# Side-chain replacements in a minibinder against a ferritin-like diiron protein

The target was a bacterial protein containing a ferritin-like diiron domain. Its site combined a largely hydrophobic helical surface, bordered by polar residues, with an adjacent loop.

Target sequence: MAREQVVHQLNMALQNEYKSVFQYLQNSYMVKGIRRPSLVSWLRSQAQREMADAIKLADKIVALGGIPITTVPEITHFTKSTDILRESLRLEESTVHTYQECIEMAARQDDTSLRLLLEELLTEAEQDVEELRKMVDEE

Starting minibinder, 85 residues: GDSAADAAARAQARQYKQFLRLMAREFVKQFPPADEEGRREAQAVLEEFERQLRSVDLEDPEEAEDDQFDLFLEFFQEAQRARQR

Initially, binder helix 1 lay across target Y18, F22, M51 and I55 and reached the target loop at T70 to V72. Binder helix 3 faced target F22, L25, Q26 and Y29 and the stretch from R44 to M51.

All structures and binding effects were computed, and none was tested experimentally. Each round modified the best design so far, termed the incumbent.

## 1. Q30M

Of the incumbent and the Q30M variant, the better predicted binder was the incumbent, by a wide margin. Binder Q30, at the end of helix 1, had hydrogen-bonded to the backbone of target T70 and V72. Methionine has similar reach but no amide, which may explain why the variant could not be placed reliably on the target.

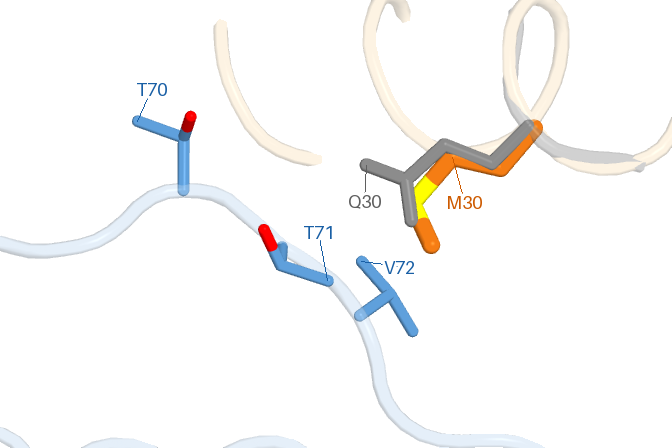
Q30M overlaid on the earlier pose near target T70, T71 and V72, with the old side chain gray, the new one orange and target residues blue. Throughout, dashed lines are the polar contacts of just the one model drawn; the text counts only contacts that most of the models share.

## 2. Q30N/F72A

Predicted binding deteriorated sharply after Q30N/F72A, and the binding mode became uncertain. Asparagine shortened the loop-facing side chain, while alanine removed a helix 3 ring that had rested against target F22, L25 and M51. Losing that ring plausibly left a hydrophobic gap, although the two replacements were not separated.

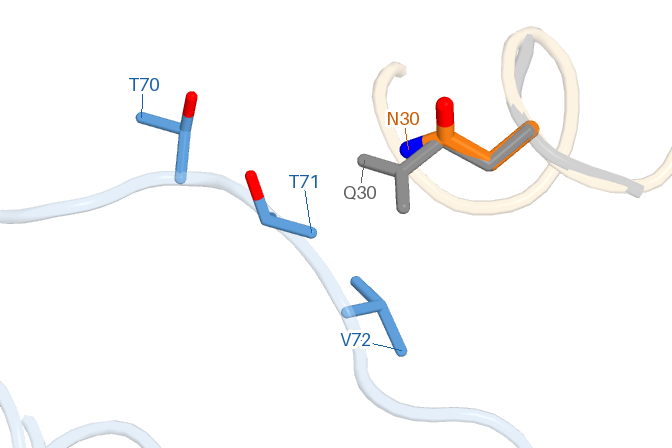
Q30N overlaid on the earlier pose, with target T70, T71 and V72.

## 3. F27Y/Q30F

Modeling suggested that F27Y/Q30F severely hindered recognition of the target, and it yielded no dependable complex. Tyrosine added a hydroxyl to a helix 1 ring adjoining target F22, and phenylalanine put a bulky nonpolar group where the amide had bound the loop. Either could have been responsible.

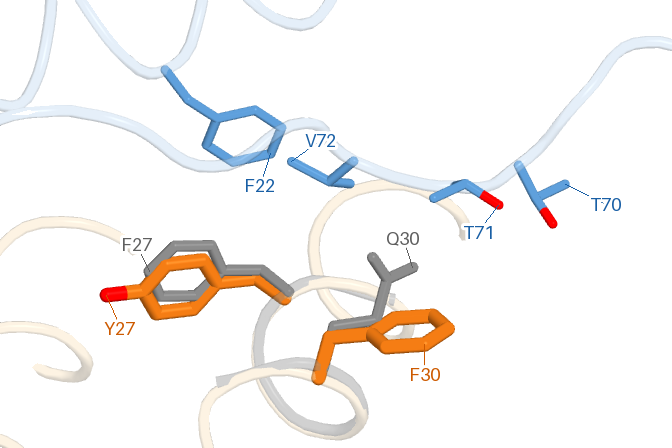
F27Y/Q30F overlaid on the earlier pose, with target F22, T70, T71 and V72.

## 4. E26L

In silico, the E26L variant's affinity improved over the incumbent's. In helix 1, glutamate had contacted only target T70, whereas leucine reached Y18, T70 and V72, although binder L22 lost its contact with T70. A nonpolar side chain probably suited the space between the target's tyrosine and valine better than a carboxylate, which is costly to remove from water. E26L was carried forward.

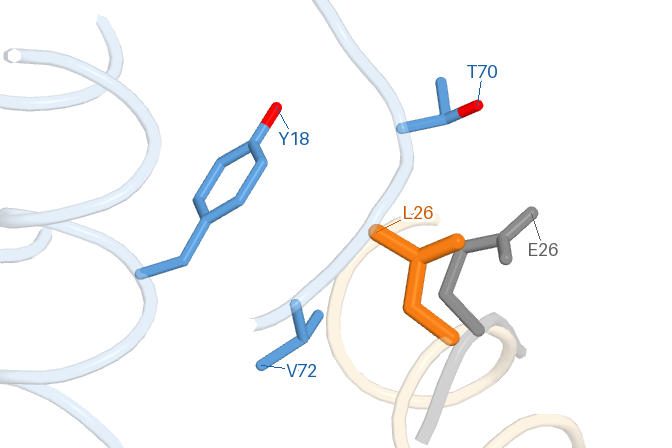
E26L with target Y18, T70 and V72.

## 5. L20E/Q30V/F72W

By the model's reckoning, L20E/Q30V/F72W was a much weaker binder than the incumbent. It introduced a charge beside target M51, removed the amide bonded to target V72, and enlarged the ring facing target F22, L25 and M51. Each change was a plausible liability, but there was no trustworthy pose to distinguish among them.

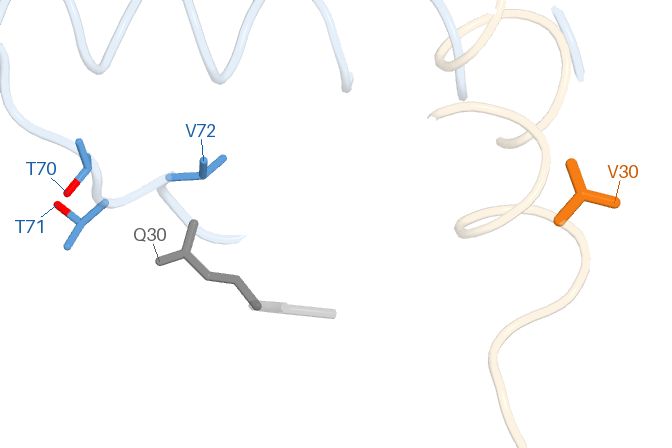
Q30V overlaid on the earlier pose, with target T70, T71 and V72.

## 6. F19N/F31Y

Between the incumbent and F19N/F31Y, the predictions strongly favored the incumbent. Binder F19 in helix 1 had covered target Y18, M51, A54 and I55. Asparagine retained only I55, and nearby binder Y16 lost its hydrophobic contacts.

In the binder loop, Y31 kept the contact with target V72, added F22 and E74, and hydrogen-bonded to the P73 backbone. These gains apparently could not offset the loss of hydrophobic coverage.

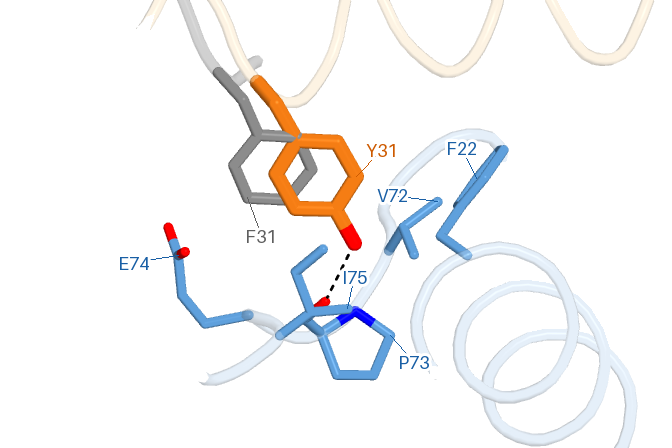
F31Y with target F22, V72, P73, E74 and I75.

## 7. R83H

Computed binding deteriorated after R83H. Neither arginine nor histidine at this position late in helix 3 made a persistent contact with the target, so the contacts did not explain the decline.

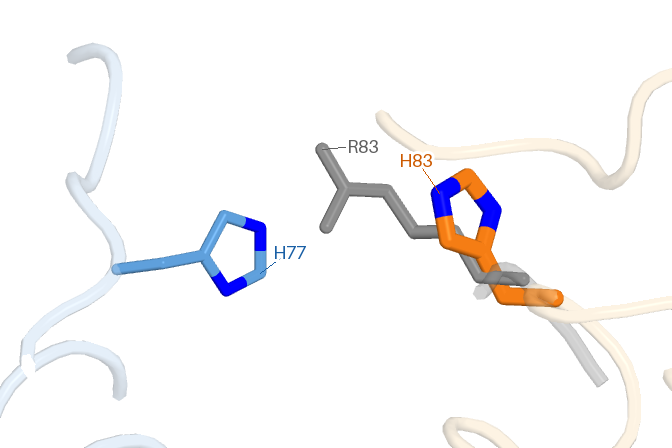
R83H with target H77.

## 8. F27M/F69Y

The model indicated that F27M/F69Y hindered recognition. Binder M27 still met target F22. In helix 3, F69 had lain against target A47, Q48 and M51, while Y69 kept Q48 and hydrogen-bonded to the backbone of R44 and Q48. The new bonds may not have repaid the lost nonpolar contacts, or the more flexible methionine may have been a poorer partner for F22.

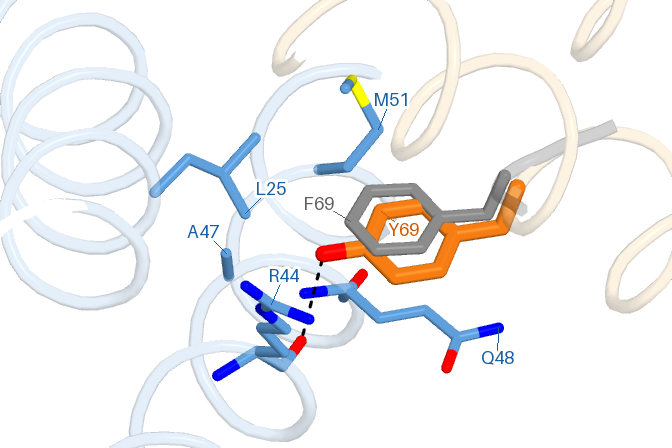
F69Y with target L25, R44, A47, Q48 and M51.

## 9. F27M/Q30L

In silico, the affinity of F27M/Q30L fell far below the incumbent's, and its placement was unresolved. Methionine again replaced the ring beside target F22, and leucine could not reproduce the glutamine's hydrogen bond to target V72. The result was consistent with a need for an amide at binder position 30, without isolating it.

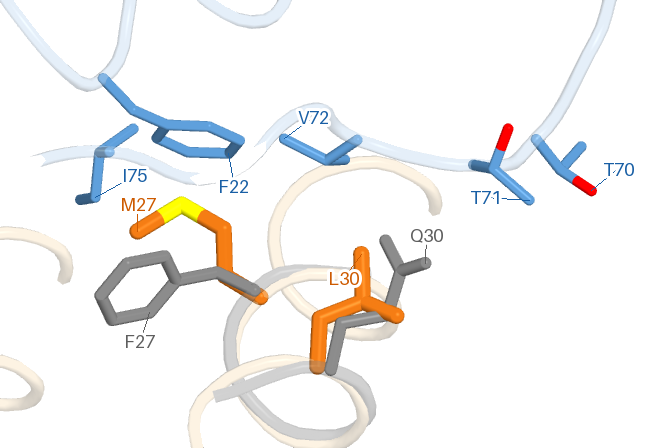
F27M/Q30L overlaid on the earlier pose, with target F22, T70, T71, V72 and I75.

## 10. F19L/M23E/Q84N

The model rated F19L/M23E/Q84N a far weaker binder than the incumbent and gave no reliable arrangement for it. Binder M23 in helix 1 had sat among target Y18, V21, F22 and M51, where a buried glutamate would probably be unfavorable. Removing the F19 ring could also have contributed, whereas Q84, near the binder's C terminus, had only grazed target H77.

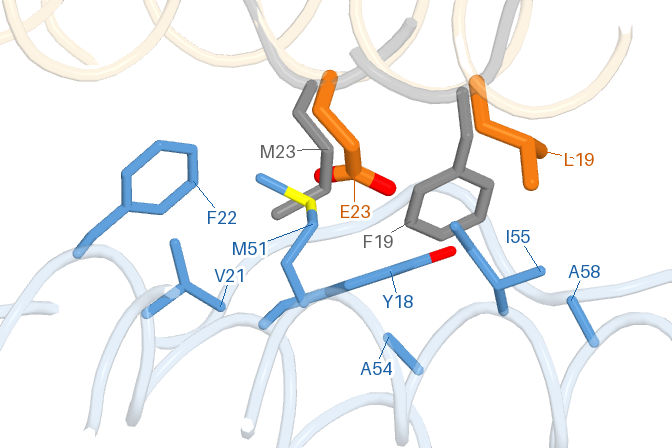
F19L/M23E overlaid on the earlier pose, with target Y18, V21, F22, M51, A54 and I55.

## 11. Q15S/F31L/Q84P

Of the incumbent and Q15S/F31L/Q84P, the incumbent was expected to bind much better. In helix 1, serine lost the glutamine's hydrogen bond to target D59 and scarcely reached I55. Binder L31 no longer held target V72, and P84 made no lasting contact. Weakening both ends of the helix 1 interface was one possible cause, and proline might also have disturbed the end of helix 3.

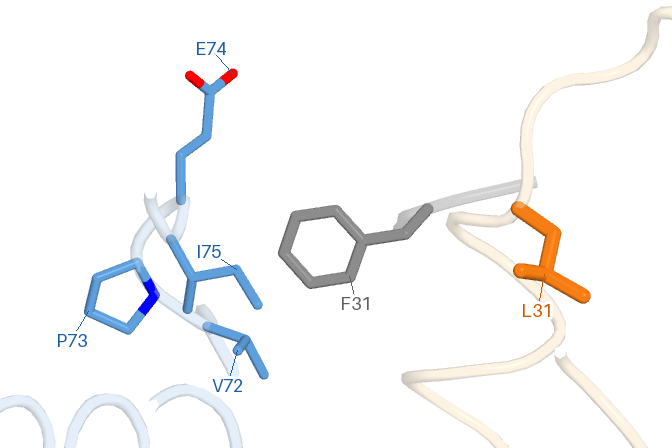
F31L with target V72, P73, E74 and I75.

## 12. Q30N/F31L

Modeled binding worsened after Q30N/F31L. Binder N30 still touched target V72, but it lost T71 and hydrogen-bonded to the backbone of T70 instead of V72. L31 only brushed the target loop, where phenylalanine had rested on V72. Together, the smaller side chains appeared to fit the loop less closely.

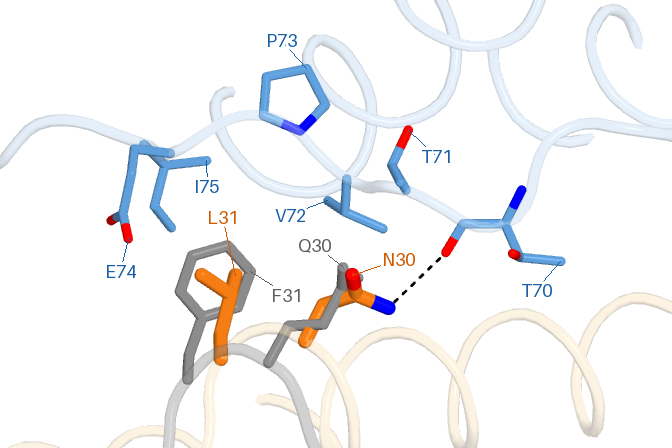
Q30N/F31L with target residues T70 through I75.

## 13. Q84E

Modeling suggested that Q84E left recognition essentially unchanged. Glutamate exchanged a marginal contact with target H77 for a hydrogen bond to target Y29, which binder Q80 now also touched. A polar bond at the rim competes with water and may therefore have added little. The replacement was not retained.

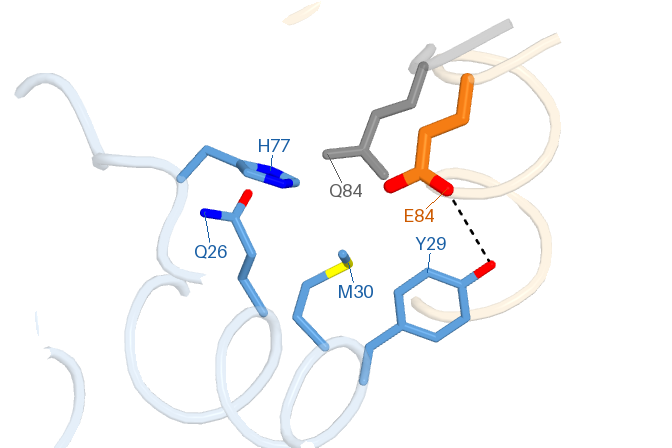
Q84E with target Q26, Y29, M30 and H77.

## 14. Q15K/Q30N

In silico, the affinity of Q15K/Q30N was on par with that of the incumbent, which stayed in place. Binder K15 remained against target I55 and formed a salt bridge with D59 in place of the hydrogen bond. N30 bonded to the backbone of target T70 and V72, and binder K29 gained a bond to T70.

The shorter amide could thus engage the loop, although lysine may have masked a cost. This pointed toward F72A and F31L as contributors to the declines in rounds 2 and 12.

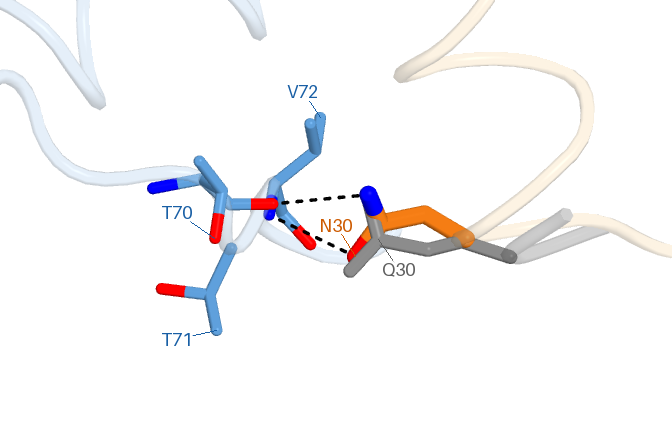
Q30N with target T70, T71 and V72.

## 15. Y16F/L20A/F31H

By the model's reckoning, Y16F/L20A/F31H was a stronger binder than the incumbent. In helix 1, F16 preserved the tyrosine's contacts with target M51 and I55, while A20 largely withdrew from M51, which binder F19 also ceased to touch. H31 kept the contact with target V72, added a hydrogen bond to its backbone and reached E74. Helix 3 gained contacts with target V21, Y29 and R44.

A less polar ring on the hydrophobic patch and a hydrogen-bonding ring at the loop could both have helped, but no replacement was tested alone. All three were carried forward.

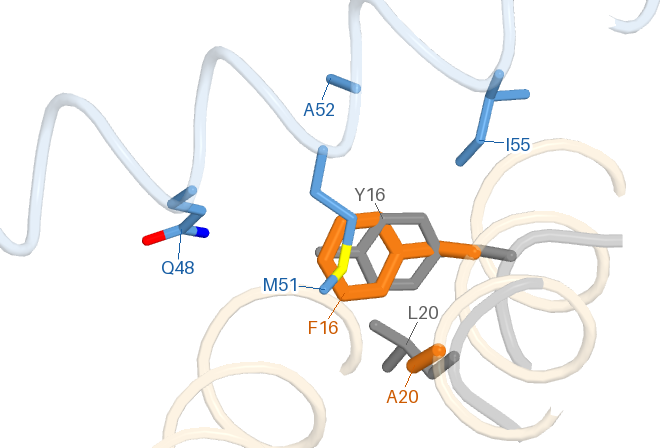
Y16F/L20A with target Q48, M51, A52 and I55.

## 16. F76V/Q77I

Between the incumbent and F76V/Q77I, the better predicted binder was by far the incumbent. Binder F76 in helix 3 had spanned target F22, L25, Q26, Y29 and I75, whereas valine reached only F22 and L25. I77 still touched target Y29, but the backbone hydrogen bonds from binder positions 73 and 77 to that tyrosine disappeared, and binder R81 bonded to it instead. Reduced coverage was a likely factor, and adjacent β-branched residues may also have strained the helix.

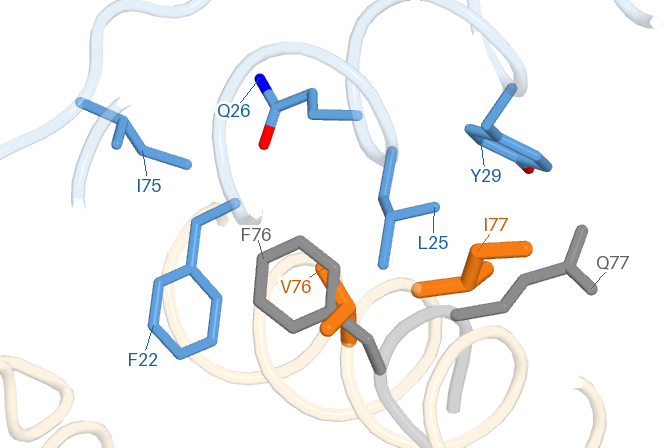
F76V/Q77I with target F22, L25, Q26, Y29 and I75.

## 17. A79V/Q84M

Predicted binding improved after A79V/Q84M. Binder Q84 had only skimmed target Q26 and H77, while methionine settled against H77, perhaps because its flexible thioether suited the ring. Position 79 in helix 3 had no stable target contact before or after, and binder F76 lost its contact with target Q26. An indirect contribution from valine could not be excluded, and both replacements were kept.

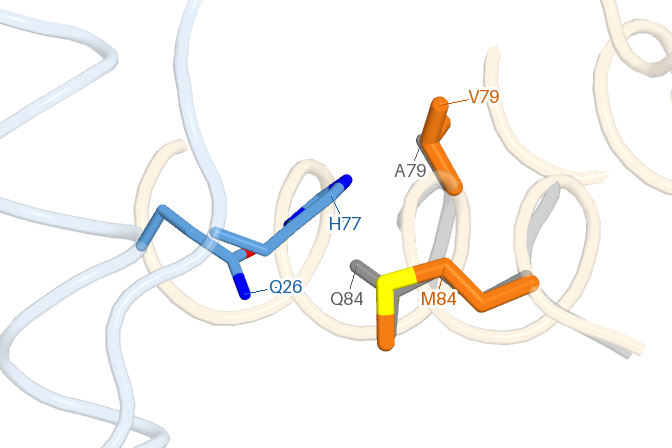
A79V/Q84M with target Q26 and H77.

## Final design and interface preferences

The best design overall was Y16F/L20A/E26L/F31H/A79V/Q84M. It was predicted to bind far better than the starting design, with a confidently modeled interface.

Final sequence: GDSAADAAARAQARQFKQFARLMARLFVKQHPPADEEGRREAQAVLEEFERQLRSVDLEDPEEAEDDQFDLFLEFFQEVQRARMR

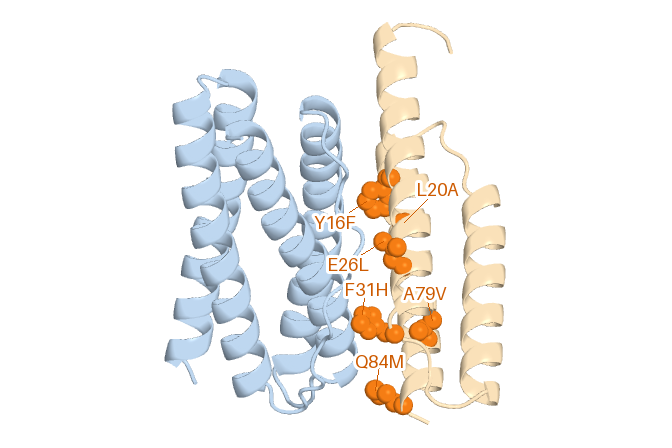
The final complex, with the target pale blue, the binder pale orange and side chains that differ from the start shown as orange spheres.

The predictions favored a broad hydrophobic face, with binder F19, M23, F27, F69, F72 and F76 covering the target surface around Y18, F22, L25, M51 and I55. At the target loop, they favored leucine at binder position 26, the only gain traced to a single replacement, together with an amide at 30 able to bond to the backbone and a ring at 31. At the rim, binder Q15, D66 and Q80 supplied hydrogen bonds to target D59, Q48 and Q26, respectively. Binder F16, A20, H31, V79 and M84 were supported only in combination.

The predictions disfavored variants that shrank the central aromatic residues, added charge or polarity to the hydrophobic face, or placed a nonpolar residue at 30 or leucine at 31, although most of this evidence came from combined replacements. Histidine at 83 was also disfavored, for no evident structural reason. Additional hydrogen bonds were not sufficient for a predicted gain, and the favored designs kept both their hydrophobic coverage and their bonds to the target loop.